Student: The target is a helix-turn-helix domain-containing protein from Bacillales. The site is a helical stretch near its N-terminus, along with the following loop and nearby strands.

Target sequence: MIQEEQEDITAKNLIRQVMAMDLNYMIGVNDASLICGLSPGYIKNLCAEGKIPAKKIGKTWIIDKRYIEKKG

Starting minibinder: SLIKAIAYPKGGKSEDKTRKIFKKNKGKGLDSLFLDFFDLMRKLFKEIVKELRKRDSSVSEEGASKKAQEIMKSERFVEYFENIADEVLSQ

The predicted pose of the binder on its target:
Amino acid sequence: MIQEEQEDITAKNLIRQVMAMDLNYMIGVNDASLICGLSPGYIKNLCAEGKIPAKKIGKTWIIDKRYIEKKG
Amino acid sequence: SLIKAIAYPKGGKSEDKTRKIFKKNKGKGLDSLFLDFFDLMRKLFKEIVKELRKRDSSVSEEGASKKAQEIMKSERFVEYFENIADEVLSQ
Repeated sequence: MIQEEQEDITAKNLIRQVMAMDLNYMIGVNDASLICGLSPGYIKNLCAEGKIPAKKIGKTWIIDKRYIEKKG
Repeated sequence: SLIKAIAYPKGGKSEDKTRKIFKKNKGKGLDSLFLDFFDLMRKLFKEIVKELRKRDSSVSEEGASKKAQEIMKSERFVEYFENIADEVLSQ
């Protein structure tokens, strides 16, 4: 009961977090890699170092693509 | 009703996929659930934008995107997915 109720509340918080995001601009590391041409691992390091604006949710970096410089 | 009309006719697959995502990740870490749900909602957002522009071709992509954001952030839309999670996780 307590474990299931806590997981359910957490799942609801997760849904609200995702829906509150600006889904037009919020992308993951792999999509950011496709835009800027840098490797996903390098982008994760930049996020962790604070060199690009990103938010960590769990172990995942969520990046605002408006701050990603496109190749070319 | 507008939320259901836009999401349900094309979002029936999104509902089924949402059920599968929550069932697949039941009792596991939230990171995998977040990634799966985030990816699904980004795809749904794009589909809503496409549908809004299909129904009114005079709407710009920016205008459709703002409307889609408004729809997905609405309490009714959020509660729709919360109810799906409740159903799956209560089993």

Tutor: All the structures and binding changes here are computed by a model, not measured. Each mutant is built on the incumbent, the best design so far, and compared with it.

Student: Take F81M/E82D. Binder F81 packs on target I15 and M19, while binder E82 touches K12 and I15 and forms a salt bridge with R16. Is this a predicted upgrade or downgrade?

Tutor: Neither; a sideways move, so the start stays. M81 loses M19 and D82 loses I15, but the acid still pairs with R16, which may be enough.

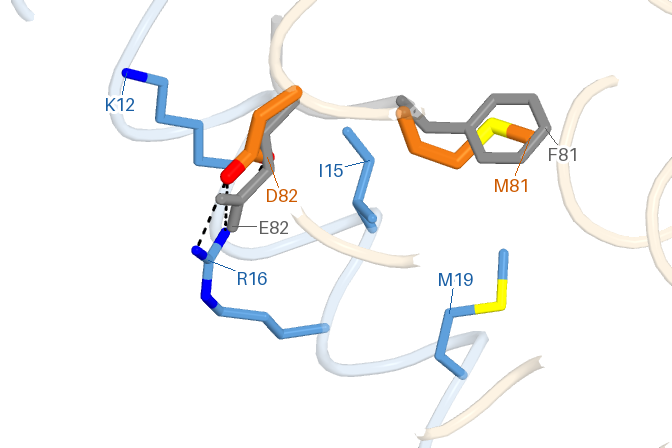
F81M/E82D beside target K12, I15, R16 and M19, with old side chains gray, new ones orange and target residues blue. In every panel, a dashed line is a polar contact in that particular model; the description keeps to bonds found in a majority of the models.

Student: Next is E82A/D86Y. Besides E82's contacts, binder D86 pairs with target K12 but lies near the like-charged D8. True or false: predicted binding falls below the incumbent's.

Tutor: False; it rises, and both mutations carry forward. Y86 packs on target D8. A82 gives up R16 and I15, while binder E75 and E79 pick up K12. Removing the repulsion between acids plausibly helps.

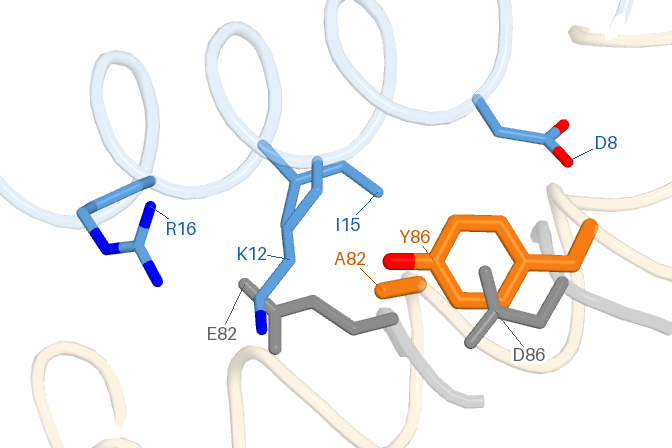
E82A/D86Y beside target D8, K12, I15 and R16.

Student: In F34M/L89R, binder F34 starts against target L14, Q17, V18, I57 and I62, and binder L89 against E7. What is the predicted consequence?

Tutor: Decline. R89 gains salt bridges to target E4 and D8, but M34 loses I62. Exposed charge pairs may not repay the loss of a ring spanning helix and strands.

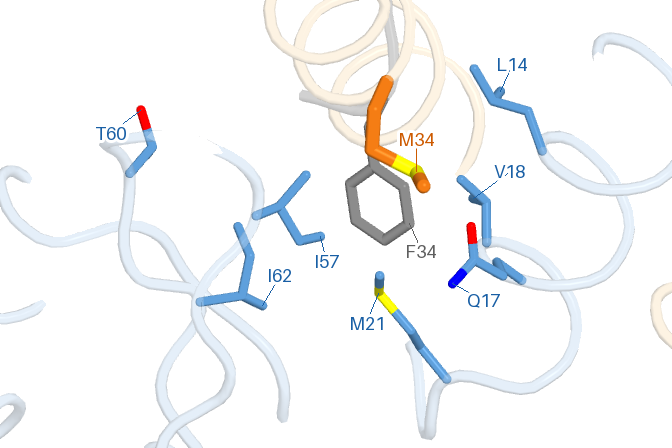
F34M among target L14, Q17, V18, I57 and I62.

Student: With D31M/K73R, binder D31 leaves its contact on target K59, and binder K73 its contact on A20. Is predicted binding better, worse or the same?

Tutor: Worse. M31 shifts to target I57 and G58, and R73 hydrogen-bonds to the backbone from M19 to M21. Binder V78 loses M19. That loss, or removing an acid near a lysine, may outweigh the new bonds.

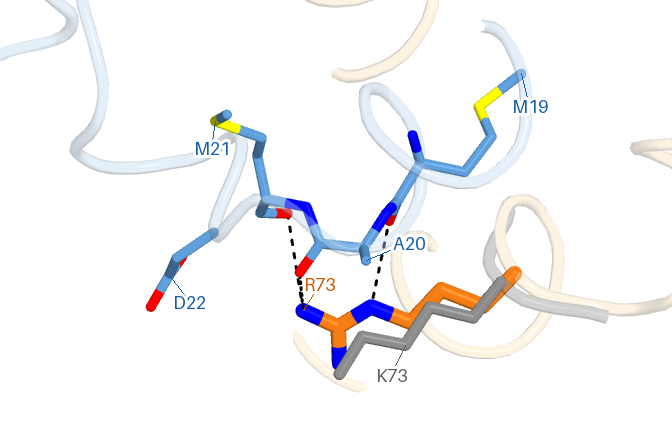
K73R beside target M19, A20, M21 and D22.

Student: F34R/F37Q changes binder F34 again, along with F37, which covers target L14, I15, V18 and M19. Does it reduce predicted binding?

Tutor: Yes, sharply. The model cannot place the binder with confidence, so there are no reliable new contacts. Burying polar groups against that hydrophobic face is probably too costly.

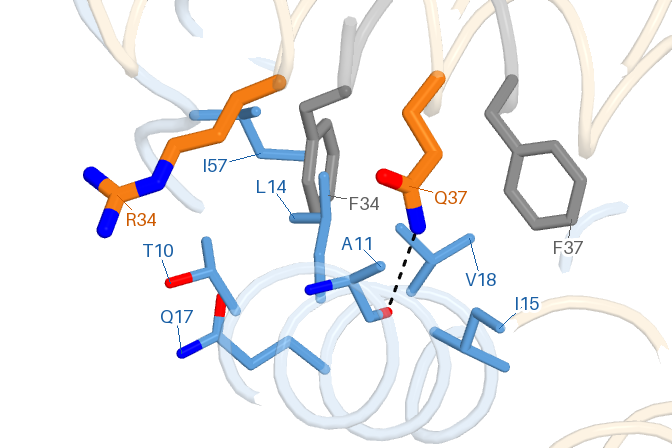
F34R/F37Q near target L14, I15, V18 and I57.

Student: For F22M/L89M, binder F22 rests on target I15, and L89 on E7. Where does the prediction rank this against the incumbent?

Tutor: Below it. M22 still reaches I15, M89 only grazes A11, and binder E75 loses its salt bridges to K12 and R16. Flexible methionines may hold this edge less firmly.

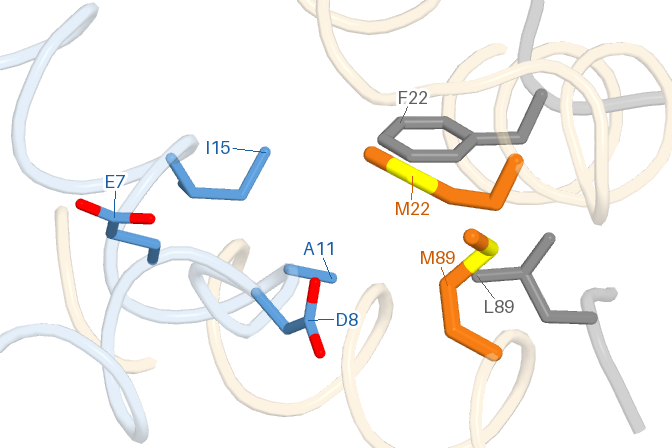
F22M/L89M near target E7, D8, A11 and I15.

Student: Now D31E/R42K. Binder D31 touches target K59. Binder R42 hydrogen-bonds to the M26 backbone, touches I27 and pairs with the target's own D31, close to the like-charged K65. Is an upgrade or a downgrade expected?

Tutor: Neither, so the incumbent stands. E31 bonds to the K59 backbone and touches T60. K42 keeps the M26 bond and the salt bridge, trading I27 for L23. Both retain their charge, which probably makes them adequate substitutes.

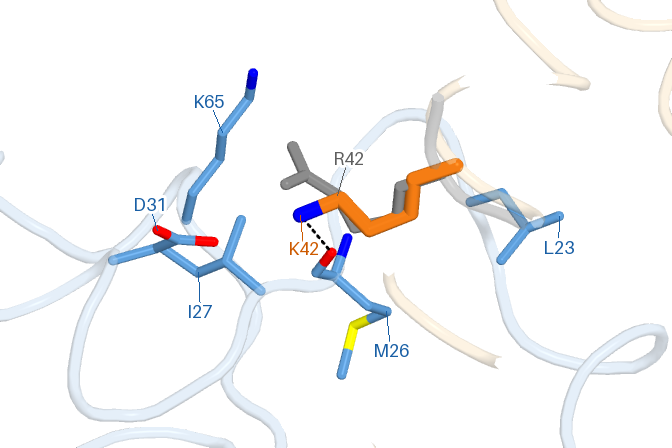
R42K near target L23, M26, I27, D31 and K65.

Student: F22I/D31K alters the binder residues on target I15 and K59. True or false: the modelled binding is weaker than the incumbent's.

Tutor: True, and by a lot. I22 has no consistent target contact, and K31 touches only G58. Losing the ring's reach and placing a positive charge near target K59 could both contribute.

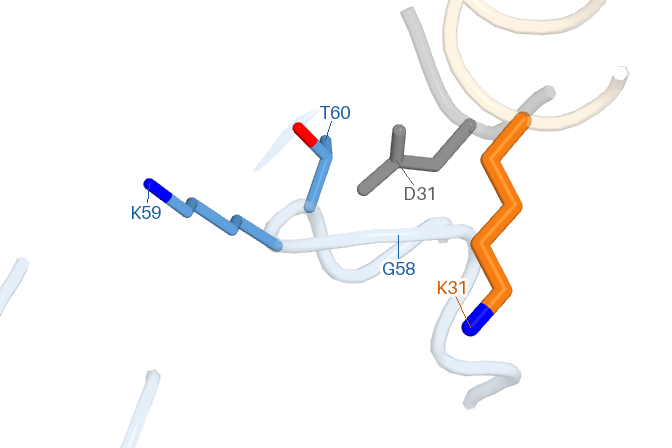
D31K beside target G58, K59 and T60.

Student: In R42K/A82E, binder R42 starts with its M26 bond and neighboring contacts, and A82 touches only target K12. Which word describes the predicted effect?

Tutor: Improvement, and this becomes the incumbent. The restored E82 regains I15 and the R16 salt bridge, now alongside Y86. K42 keeps just the M26 bond. R42K also appeared in a neutral mutant, so I suspect the glutamate, though neither mutation is isolated.

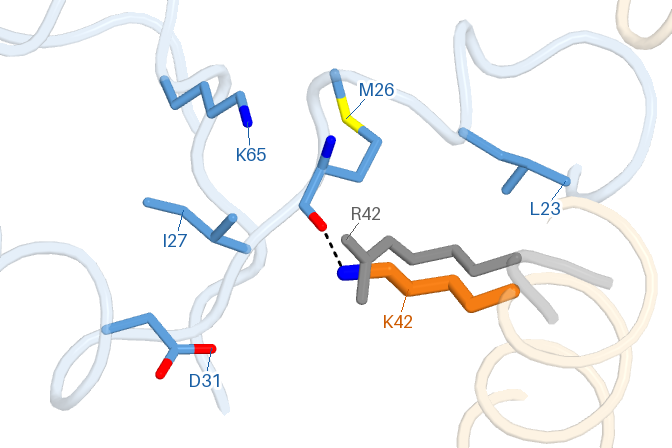
R42K with target L23, M26, I27, D31 and K65.

Student: Consider D31I/V78E. Binder D31 now touches target I57 and G58 and bonds to the G58 backbone, while V78 packs on R16 and M19. Is the prediction better, worse or unchanged?

Tutor: Worse. I31 keeps the packing but loses the hydrogen bond. E78 pairs with R16, yet binder E75 loses that partner and position 78 lets go of M19. The mutant seems to exchange one salt bridge for another while sacrificing hydrophobic contact.

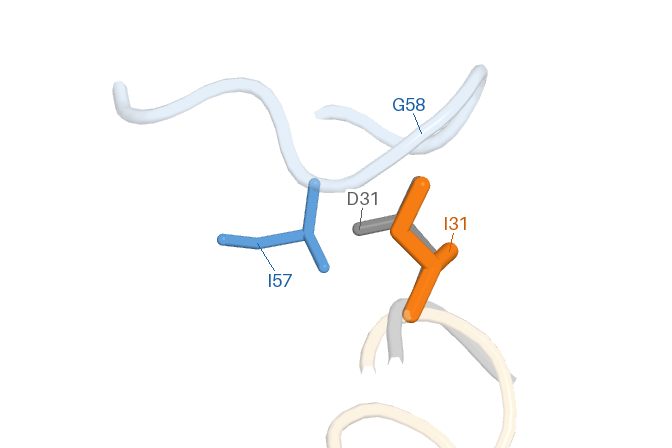
D31I beside target I57 and G58.

Student: For F45Y/L89Y, binder F45 sits on target L23 and N24, and L89 just brushes E7, D8 and A11. Is binding expected to drop?

Tutor: No, it holds, and neither mutation is kept. Y89 packs properly on those same residues, while Y45 keeps N24 but loses L23. The changes may cancel, or both may matter little.

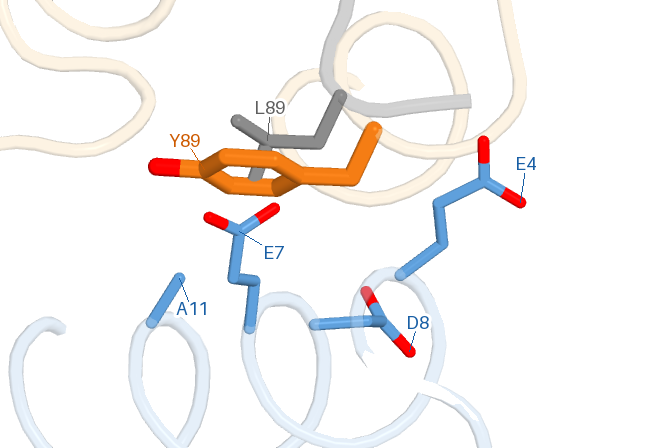
L89Y near target E4, E7, D8 and A11.

Student: F37E/K42D replaces the binder's ring on target L14, I15, V18 and M19, and its lysine bonded to M26. How does its predicted binding rank?

Tutor: Far below the incumbent's. E37 loses M19 and leaves a charge against the other hydrophobic residues, a likely penalty. D42 only skims L23, and an aspartate cannot donate a hydrogen bond to a backbone carbonyl as lysine can.

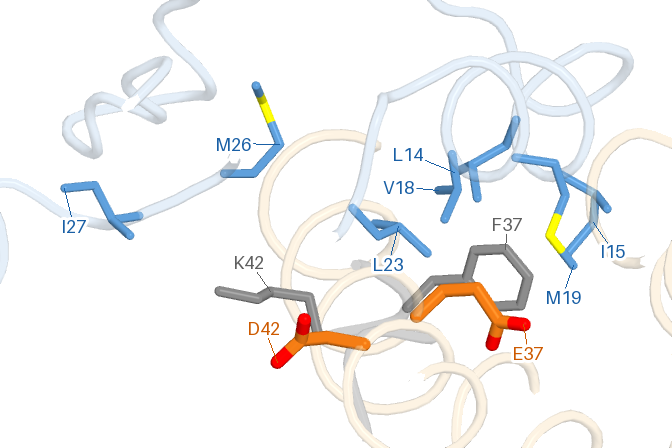
F37E/K42D near target L14, I15, V18, M19, L23 and M26.

Student: Then F45L/Q69K. Binder F45 touches target L23 and N24, and Q69 touches D22 and bonds to the M21 backbone. Upgrade or downgrade, by prediction?

Tutor: A large downgrade. L45 keeps both partners, and K69 trades the M21 bond for a salt bridge to D22 and a hydrogen bond to N24. Contacts shift around binder D31 too, but none of this clearly explains so big a fall.

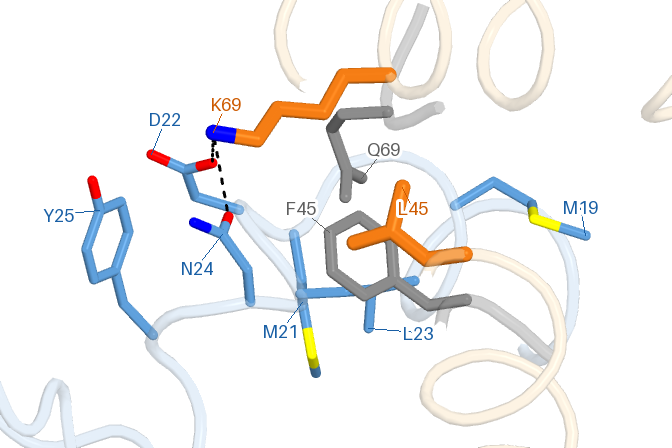
F45L/Q69K beside target M21, D22, L23 and N24.

Student: In S65N/F81L, binder S65 scarcely reaches target N24, and F81 currently packs only on M19. True or false: predicted binding suffers.

Tutor: False; it improves, and both mutations are adopted. N65 remains marginal, but L81 touches I15 as well as M19, and binder K73 now bonds to the A20 and M21 backbone. Leucine may seat the binder more snugly, although S65N could contribute indirectly.

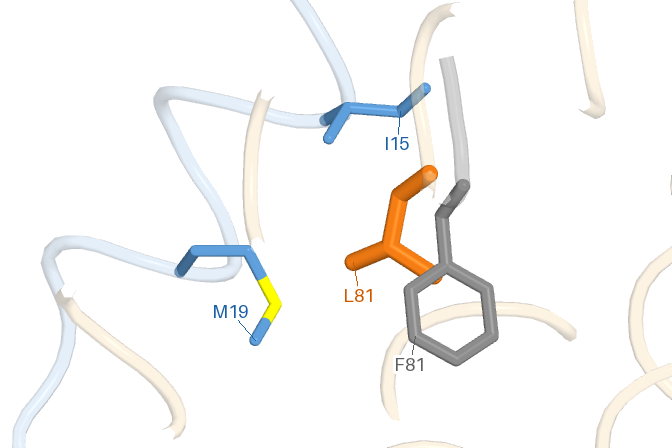
F81L beside target I15 and M19.

Student: With L35V/F38M, binder L35 starts on target I57 and T60, and F38 among V18, M21, L23, M26 and I62. A verdict on the computed effect?

Tutor: Decline, and a steep one. M38 keeps all the ring's partners, but V35 loses I57 and hardly reaches T60. Valine may be too short to meet the strands, and it favors helices less than leucine does.

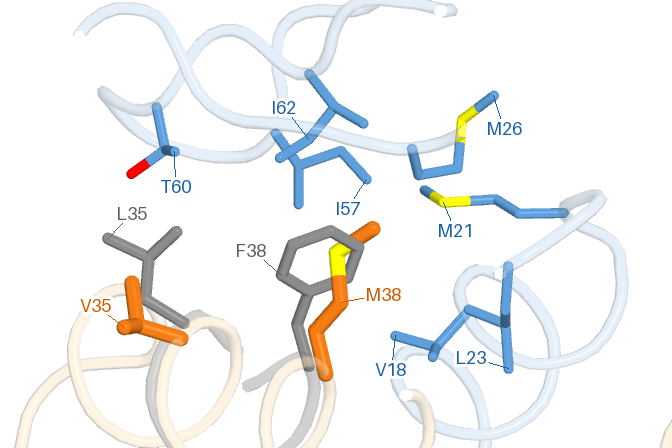
L35V/F38M among target V18, M21, L23, M26, I57, T60 and I62.

Student: F38M/M72L changes that same ring, plus binder M72, which lies on target M19. Is modelled binding better, worse or the same?

Tutor: About the same, so the incumbent remains. L72 keeps M19, and M38 holds V18, M21 and I62 while losing L23 and M26. Methionine seems tolerable here, which points to L35V as the likelier cause of the previous decline.

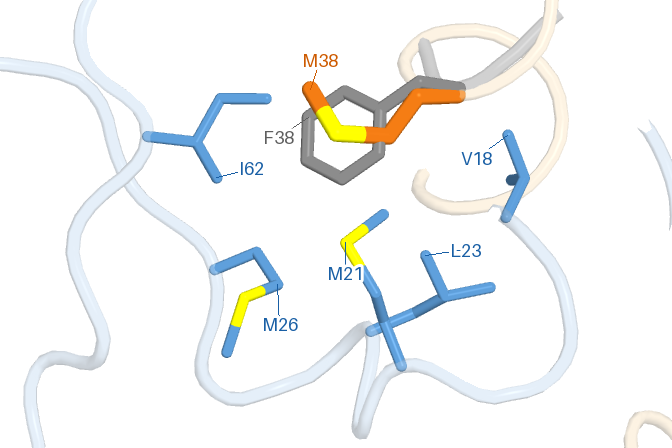
F38M among target V18, M21, L23, M26 and I62.

Student: Which design comes out best overall?

Tutor: The one carrying R42K/S65N/F81L/D86Y, with E82 restored. Its predicted binding is far better than the start's, and its modelled interface is confident.

Final sequence: SLIKAIAYPKGGKSEDKTRKIFKKNKGKGLDSLFLDFFDLMKKLFKEIVKELRKRDSSVSEEGANKKAQEIMKSERFVEYLENIAYEVLSQ

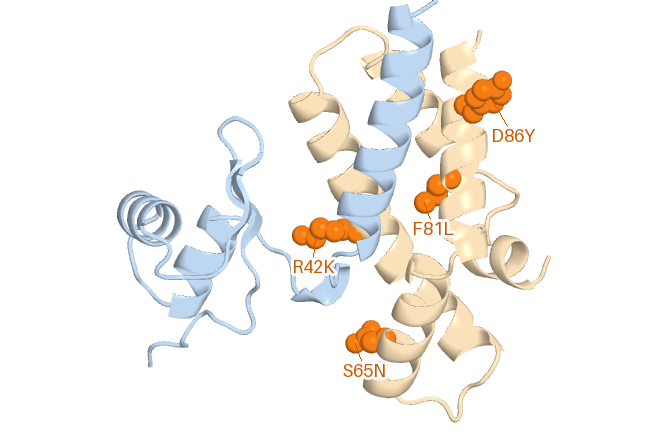
The final complex, with the target pale blue, the binder pale orange and side chains that differ from the start as orange spheres.

Student: What does this target want from a binder?

Tutor: The predictions favor a hydrophobic core covering target L14, I15, V18, M19 and M21 and reaching I57 and I62. On the binder, that means phenylalanines at 22, 34 and 37, leucine's reach at 35, and nonpolar side chains at 41, 77 and 78. Phenylalanine or methionine suits 38, methionine or leucine suits 72, leucine fits 81, and an aromatic ring looks safest at 45.

Around the rim, they favor an acid at binder 31 near target G58 and K59, lysine or arginine at 42 for the M26 backbone, glutamates at 75 and 82 for R16, and tyrosine rather than an acid at 86 near D8.

Since the mutations come in pairs, each preference is an inference. Still, the predictions argue against putting charges in the core, shortening the side chain at 35, or giving up hydrophobic packing to gain a salt bridge.